Nanobody substitutions against a polymerase beta nucleotidyltransferase domain-containing protein

Target sequence: MELNPKLSKIIETIKSHPKVIAIYLFGSHAKGNATPLSDIDIAVIMENPTPESEADIGSLSSPEIDVVLFHRLPLHIKHEVFKYGRELFVRDEEKLAEIKFRVMREYLDTSRMYKRISSEVLG

Starting nanobody, numbered sequentially along the chain: QLQLVESGGGLVQAGGSMRLSCAASGTIPIDRWGWHRQAPGKQRELVAKISQIYQFYDDSVKGRFTISRDNTKNTVYLQMNSLKVEDTAVYYCAALSYYYGMIKYWGQGTQVTVSS

Structure prediction before any mutation:
């Protein structure tokens, strides 16, 4: 999928920030069910974010493009980013792999707990 | 199901002010709010949006409209000042929640009519 010029410009700006490890497209555009009214959702994975760096990245949002801080996302959304998301940029593959592993492990642990509780309640 | 209940629309003279409100039913936390509008014969357009860390305004309303939120009431507001005839539209509240997996909700719309 070719990126539109506005999205490409925003991605180039995000890439230049030294704390950025990776950028993902997620949400309806990544799942292939976007409509003309759908916003483009971009998740930015950062190393050691600070309030200043979070503001720098978040302020790049526009009417059509929501720039989202990955570390602020709920666990089940972080899992969706990696499961269905499209990788747009990666600076550090090893750090990204560590983050993916941690999210997957936490997600599976949480899902197993919920399945057990649901089964016992519905019993 | 989460429902968005809009209020505050109506008729106003140009130069006047109006405040729209939109409340989400229940206790599901809302992560981002938006106000959109659709004038007759035109496509729906974003007016303003607000998250925990940023606010955005369309250039046509910047300096005249203010979006704000009250998390304790699960409510978003749009204060509209210095209204113009061009602001006449149906205004829609939108809410995005991550609680059930990134679901976006829309209100039914409220008519704002600005007369000269």
């Amino acid at each position: 999928m070719e990126l539109n010029p506005k999205l490409s410009k925003i991605i180039e700006t995000i890439k230049s920030h030294p704390k950025v490890i990776a950028i993902y497209l997620f949400g309806s555009h990544a799942k292939g069910n976007a409509t003309p009214l759908s916003d483009i959702d971009i998740a930015v994975i950062m190393e050691n974010p600070t309030p200043e760096s979070e503001a720098d990245i978040g302020s790049l949002s526009s009417p059509e493009i929501d720039v989202v801080l990955f570390h602020r996302l709920p666990l089940h959304i972080k899992h969706e980013v990696f499961k269905y998301g499209r990788e747009l940029f990666v600076r550090d593959e090893e750090k990204l792999a560590e983050i993916k592993f941690r999210v997957m492990r936490e997600y599976l642990d949480t899902s197993r707990m919920y399945k057990r509780i649901s089964s016992e309640v519905l019993g | 199901q989460l429902q968005l209940v809009e209020s505050g629309g109506g008729l106003v003279q140009a130069g006047g002010s109006m405040r729209l409100s939109c409340a989400a039913s229940g206790t599901i936390p809302i992560d981002r709010w938006g106000w959109h509008r659709q004038a007759p014969g035109k496509q729906r357009e974003l007016v303003a949006k607000i998250s925990q860390i940023y606010q955005f305004y369309d250039d046509s309303v910047k300096g005249r409209f203010t979006i704000s939120r009250d998390n304790t009431k699960n409510t978003v507001y749009l204060q509209m000042n210095s209204l113009k005839v061009e602001d006449t539209a149906v205004y829609y509240c939108a809410a995005l929640s991550y609680y059930y997996g990134m679901i976006k909700y829309w209100g039914q719309g409220t008519q704002v009519t600005v007369s000269s």

All structures and binding effects here are computed rather than measured, and may be mistaken.

1. Q: The starting nanobody is the running best. What happens on changing its CDR3 isoleucine 103 to arginine? A: Predicted binding is weaker, so the start stays. Ile103 has no steady contact with the target, and the variant cannot be placed with confidence. The contacts do not explain the loss.

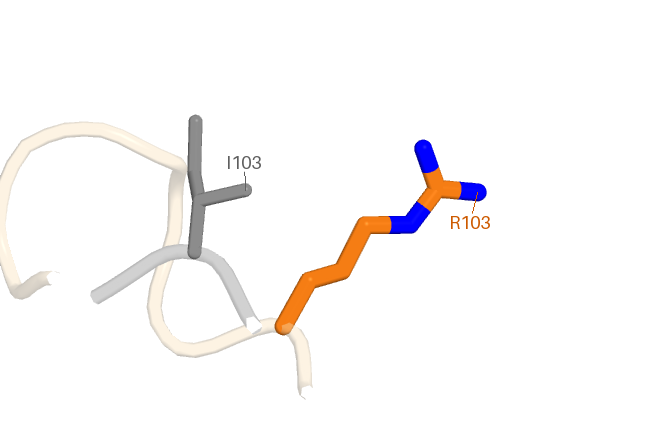
Isoleucine 103 to arginine, with the old side chain gray and the new one orange; target residues, blue in close-ups, are too distant to appear. Here and below, any dashes link polar atoms that lie close in one sampled model; the discussion ignores those that don't recur across predictions.

2. Q: What if CDR2 glutamine 55 to proline accompanies isoleucine 103 to arginine? A: Predicted binding is stronger, and both substitutions are carried forward. Neither position touches the target steadily, before or after. Elsewhere, binder Lys49 gains a hydrogen bond to the backbone of target Ile65, binder Ser51 gains one to target Asp66, and binder Gln52 settles against target Val68. Binder Tyr54 leaves target Ser61, and binder Tyr98 loses its backbone hydrogen bond to target His76. Since Arg103 alone fares worse, the proline makes the difference in this pair, perhaps by reshaping or stiffening CDR2.

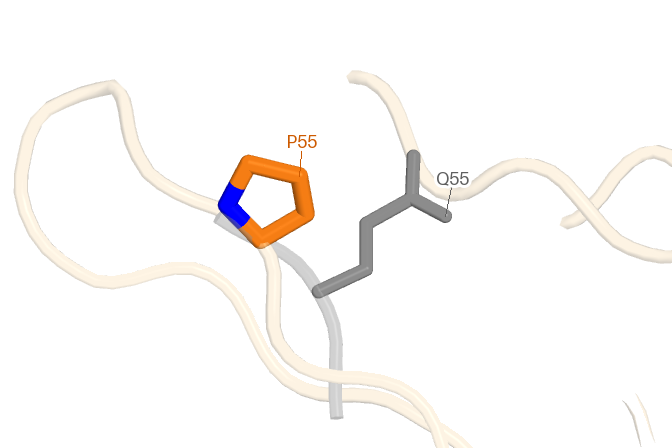
Glutamine 55 to proline, with no target residue near enough to draw.

3. Q: How does CDR2 glutamine 52 to leucine compare with the running best? A: It makes predicted binding much weaker, and Gln52 stays. The glutamine lies against target Val68, Leu69 and Arg72 and hydrogen-bonds to the Leu69 backbone. The variant has no reliable placement. Leucine's side chain cannot form hydrogen bonds, which suggests that this partly hydrophobic patch also needs a polar partner.

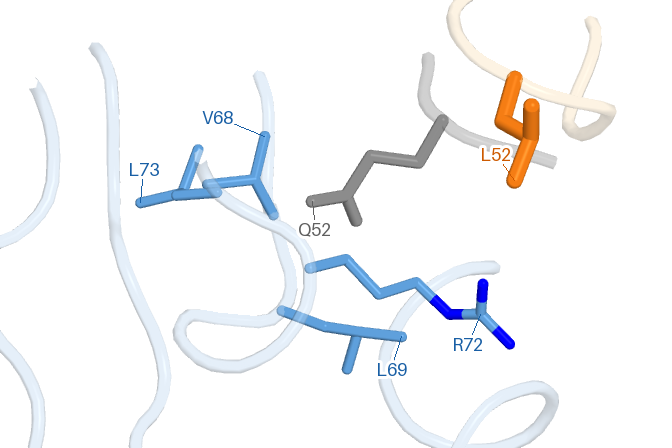
Glutamine 52 to leucine, beside target Val68, Leu69, Arg72 and Leu73.

4. Q: What follows from changing CDR1 arginine 32 to leucine? A: Much weaker predicted binding follows, so Arg32 is retained. It forms salt bridges with target Asp39, Asp41 and Asp66, whereas the leucine variant's position on the target is uncertain. A short, neutral side chain probably leaves this acidic cluster short of positive charge.

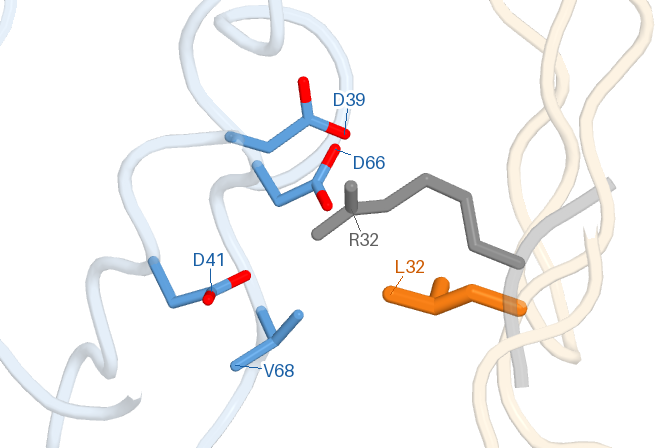
Arginine 32 to leucine, with target Asp39, Asp41, Asp66 and Val68.

5. Q: How does CDR2 tyrosine 54 to lysine fare? A: Predicted binding is far weaker, and the substitution is dropped. In the running best, Tyr54 rests against target Glu54, Ala55 and Gly58 on a helix, and Leu69 on a strand. No dependable complex emerges with lysine. The small alanine and glycine likely leave a shallow surface that a flat ring covers better than a flexible, charged chain.

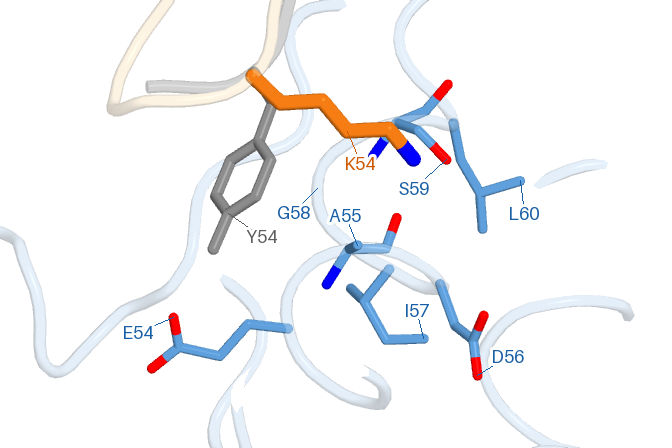
Tyrosine 54 to lysine, laid onto the earlier design's pose near target Glu54, Ala55 and Gly58.

6. Q: What comes of pairing CDR1 aspartate 31 to glutamate with CDR3 tyrosine 98 to asparagine? A: The pair gives much weaker predicted binding, and neither is kept. Binder Asp31 has no steady partner, while Tyr98 nestles against target Leu73, Pro74 and Ile77. The variant's contacts are uncertain. Losing the ring from that hydrophobic patch is a plausible cause, but the two effects cannot be separated.

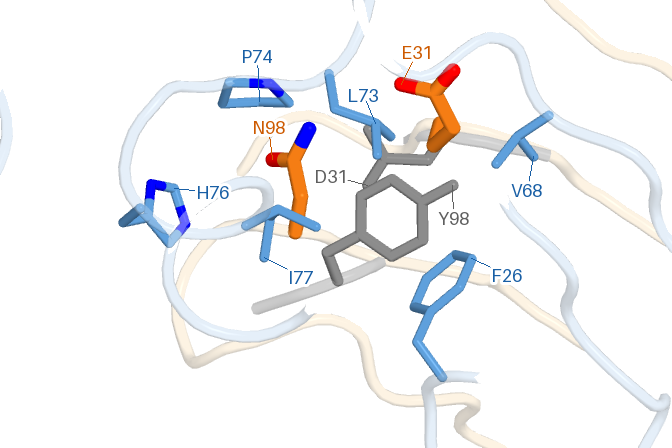
Tyrosine 98 to asparagine and aspartate 31 to glutamate, with target Leu73, Pro74, His76 and Ile77.

7. Q: What does CDR3 methionine 102 to valine do? A: It leaves predicted binding far weaker, so Met102 remains. The methionine touches target Phe26, Gly27 and Asp41, and with valine the nanobody finds no convincing fit. Shorter and branched near the backbone, valine probably cannot reach the same surface.

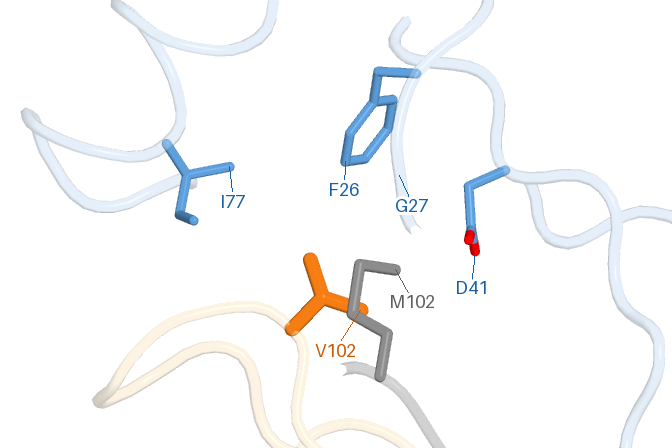
Methionine 102 to valine, near target Phe26, Gly27, Asp41 and Ile77.

8. Q: Suppose CDR3 takes both tyrosine 98 to leucine and tyrosine 99 to asparagine. What results? A: Predicted binding is much weaker, and both are set aside. Binder Tyr98 covers target Leu73, Pro74 and Ile77, and binder Tyr99 leans on target His76. The variant cannot be positioned reliably. Leucine may be a poor match for a ring's shape, though neither substitution can be blamed alone.

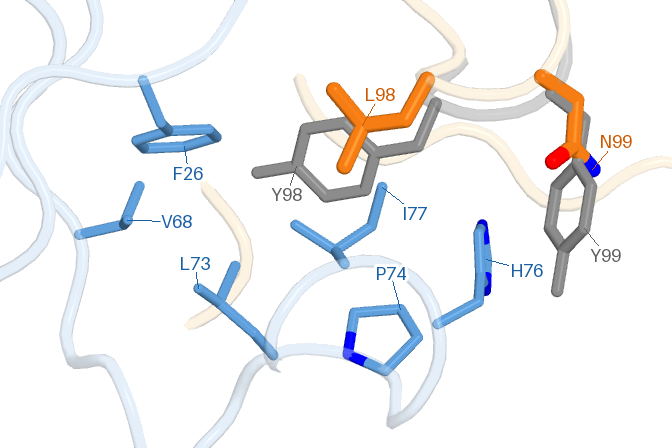
Tyrosine 98 to leucine and tyrosine 99 to asparagine, overlaid on the earlier design's pose by target Leu73, Pro74, His76 and Ile77.

9. Q: What about tyrosine 98 to valine by itself? A: With valine, predicted binding is far weaker, and Tyr98 stays. No trustworthy arrangement replaces the ring's contacts with target Leu73, Pro74 and Ile77. This variant isolates position 98 and suggests that hydrophobicity without reach or breadth is insufficient, a reading consistent with the asparagine and leucine variants.

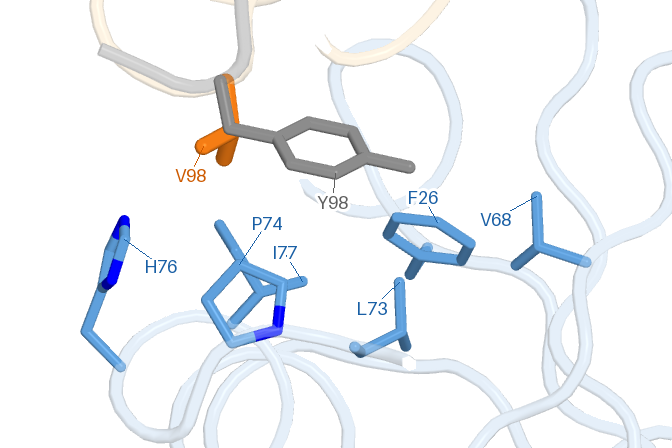
Tyrosine 98 to valine, laid onto the earlier design's pose beside target Leu73, Pro74 and Ile77.

10. Q: What is the effect of CDR2 serine 51 to aspartate? A: Predicted binding becomes much weaker, so the serine is kept. Ser51 hydrogen-bonds to target Asp66, but Asp51 holds no steady contact. Binder Lys49 loses its bond to the target Ile65 backbone, and binder Gln52 loses its contact with target Val68 and its bond to the Leu69 backbone. New contacts from binder Arg44 and Trp106 to target Leu37, and a backbone bond from binder Tyr98 to target His76, do not compensate. Repulsion between the two aspartates plausibly displaces CDR2.

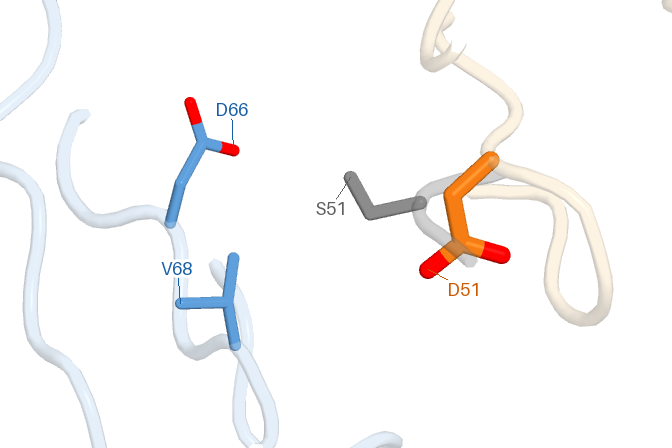
Serine 51 to aspartate, with target Asp66 and Val68.

11. Q: Where does tyrosine 54 to arginine rank? A: Its predicted binding is far weaker, leaving the running best unchanged. The tyrosine's fit against target Glu54, Ala55, Gly58 and Leu69 gives way to an uncertain complex. Arginine has a flat tip and could in principle pair with the glutamate, but apparently neither feature replaces an aromatic ring.

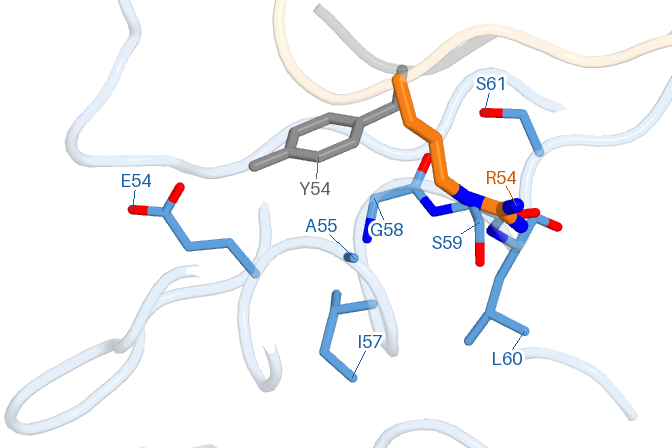
Tyrosine 54 to arginine, superimposed on the earlier design's pose near target Glu54, Ala55 and Gly58.

12. Q: How does the design respond to arginine 32 to proline? A: Predicted binding is much weaker, and the proline is discarded. The variant has no well-defined placement. Proline cannot make the arginine's salt bridges to target Asp39, Asp41 and Asp66. It may also bend CDR1, though lost charge would account for both this result and the leucine one.

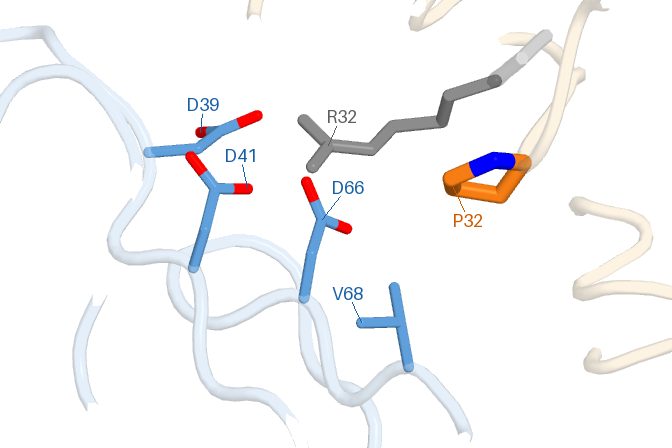
Arginine 32 to proline, beside target Asp39, Asp41 and Asp66.

13. Q: What happens with tyrosine 54 to threonine? A: This variant shows far weaker predicted binding and is not kept. Where it sits is unclear. Threonine retains a hydroxyl but is probably too small to span target Ala55, Gly58 and Leu69 as tyrosine does. Because it is neutral, added charge cannot explain every loss at this position.

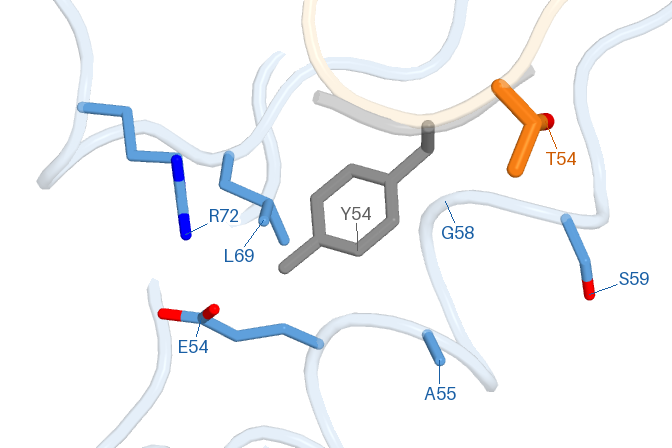
Tyrosine 54 to threonine, with target Glu54, Ala55, Gly58 and Leu69.

14. Q: And tyrosine 54 to leucine? A: Predicted binding is much weaker, so Tyr54 remains. Leucine is hydrophobic, yet yields no credible fit to replace the tyrosine's contacts with the target helix and Leu69. Together with lysine, arginine and threonine, it points to a need for the broad ring, possibly with its hydroxyl.

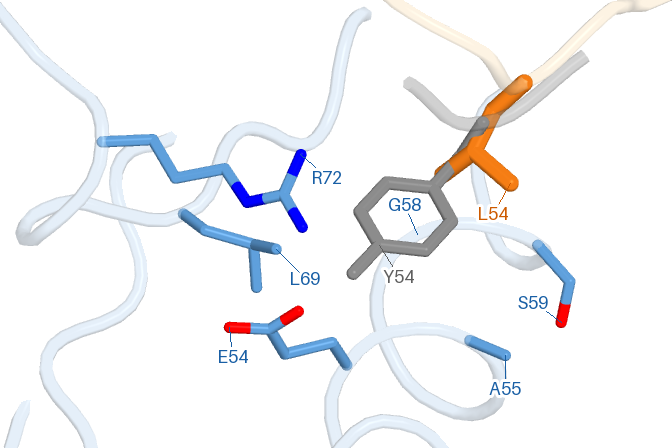
Tyrosine 54 to leucine, near target Ala55, Gly58, Leu69 and Arg72.

15. Q: What do arginine 32 to asparagine and CDR2 isoleucine 53 to tryptophan do together? A: They make predicted binding far weaker, and neither goes forward. Binder Arg32 engages the target's aspartate cluster, while Ile53 only grazes target Arg72. The new complex is too uncertain to read. Lost charge fits the other position 32 results, but the bulky tryptophan may contribute.

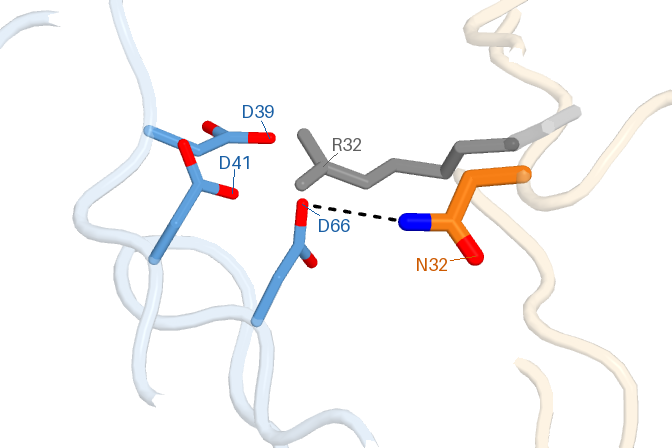
Arginine 32 to asparagine, with target Asp39, Asp41 and Asp66.

16. Q: How does aspartate 31 to glycine fare alongside arginine 32 to leucine? A: Predicted binding is much weaker than for the running best, which stands. Binder Asp31 has no steady contact to lose, but leucine cannot keep the salt bridges to the target aspartates, and no clear binding mode appears. Leucine alone already causes a large loss, and glycine does not rescue it.

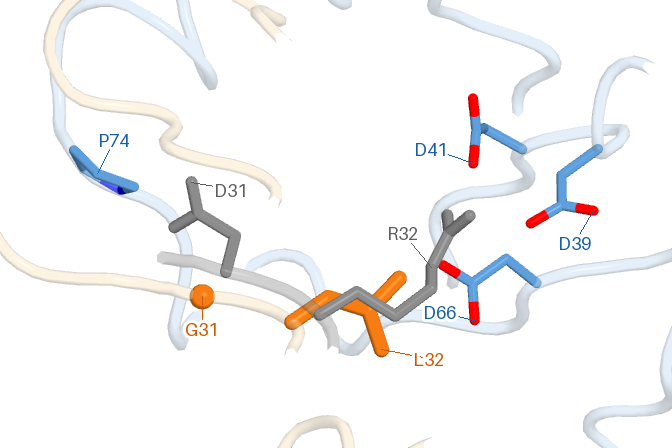
Arginine 32 to leucine and aspartate 31 to glycine, near target Asp39, Asp41, Asp66 and Pro74.

17. Q: What follows from tyrosine 99 to serine? A: Predicted binding is stronger, and Ser99 joins the running best. Where the tyrosine rests against target His76, serine forms a hydrogen bond to it. Neighboring binder Tyr98 gains contact with target Phe26 and loses it with Pro74. A small hydroxyl side chain may suit the polar histidine better while letting the adjacent ring shift.

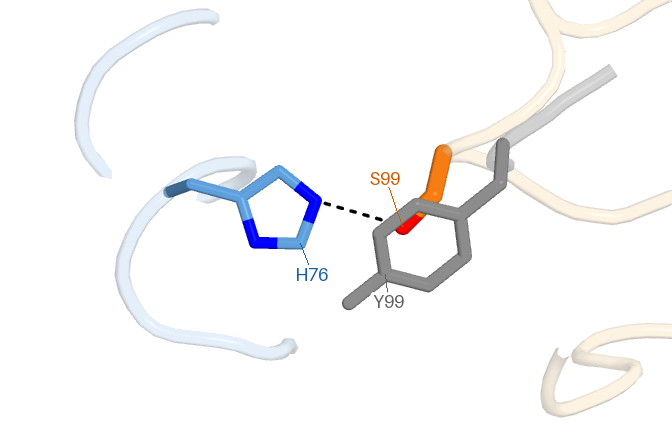
Tyrosine 99 to serine, beside target His76.

18. Q: What is the effect of isoleucine 53 to glycine? A: It gives stronger predicted binding and is kept. Ile53 only brushes target Arg72, and Gly53 has no steady contact. However, Arg72 now forms hydrogen bonds with the backbone of binder Gln52 and with binder Tyr54, and binder Tyr98 regains target Pro74. In exchange, binder Arg32 loses its packing and salt bridge with target Asp39, and binder Ser51 loses its bond to target Asp66. Glycine probably supplies the room or flexibility for its neighbors to engage Arg72.

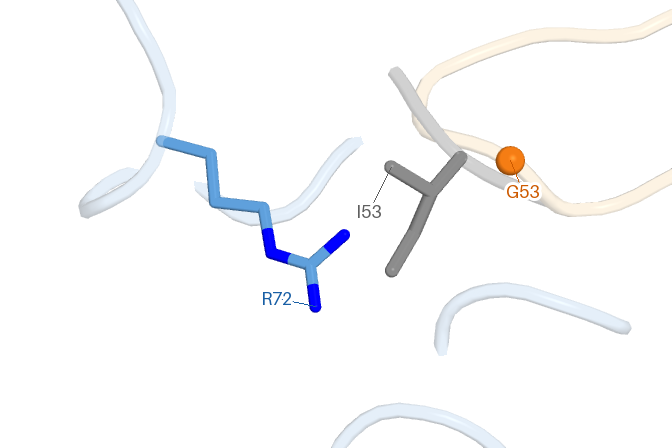
Isoleucine 53 to glycine, beside target Arg72.

The overall best design carries isoleucine 53 to glycine, glutamine 55 to proline, tyrosine 99 to serine and isoleucine 103 to arginine. Its predicted binding is much stronger than the start's, and its interface is modelled with confidence.

Final nanobody: QLQLVESGGGLVQAGGSMRLSCAASGTIPIDRWGWHRQAPGKQRELVAKISQGYPFYDDSVKGRFTISRDNTKNTVYLQMNSLKVEDTAVYYCAALSYSYGMRKYWGQGTQVTVSS

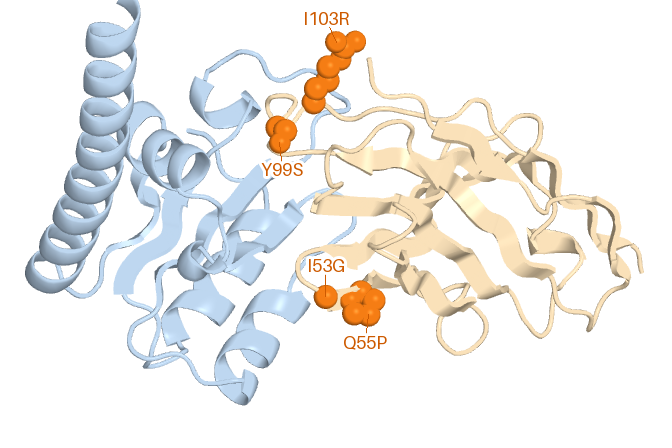
The whole final complex, with the target pale blue, the binder pale orange and the side chains that differ from the start as orange spheres.

Against this target, the predictions favor positive charge facing the acidic patch. In the final design, binder Arg32 pairs with target Asp41 and Asp66, and binder Lys104 with target Asp39. Binder Lys49 also pairs with Asp66 and hydrogen-bonds to the target backbone at Ser62, Pro63 and Ile65.

Around those charges, they favor tyrosine at binder position 54, against target Ala55, Gly58, Leu69 and Arg72, and at position 98, against target Leu73, Pro74 and Ile77. Binder Gln52 supplies an amide for the target Leu69 backbone, the long binder Met102 reaches target Phe26 and Gly27, and binder Leu46 and Phe56 touch target Pro63. Beside these main contacts, the predictions prefer glycine at binder position 53, serine at 99 and proline at 55, the last tested only with Arg103.

They disfavor removing the binder's charge at 32, placing an acid at 51, trading the amide at 52 for leucine, shortening 102 to valine, or replacing the rings at 54 and 98 with nonaromatic side chains.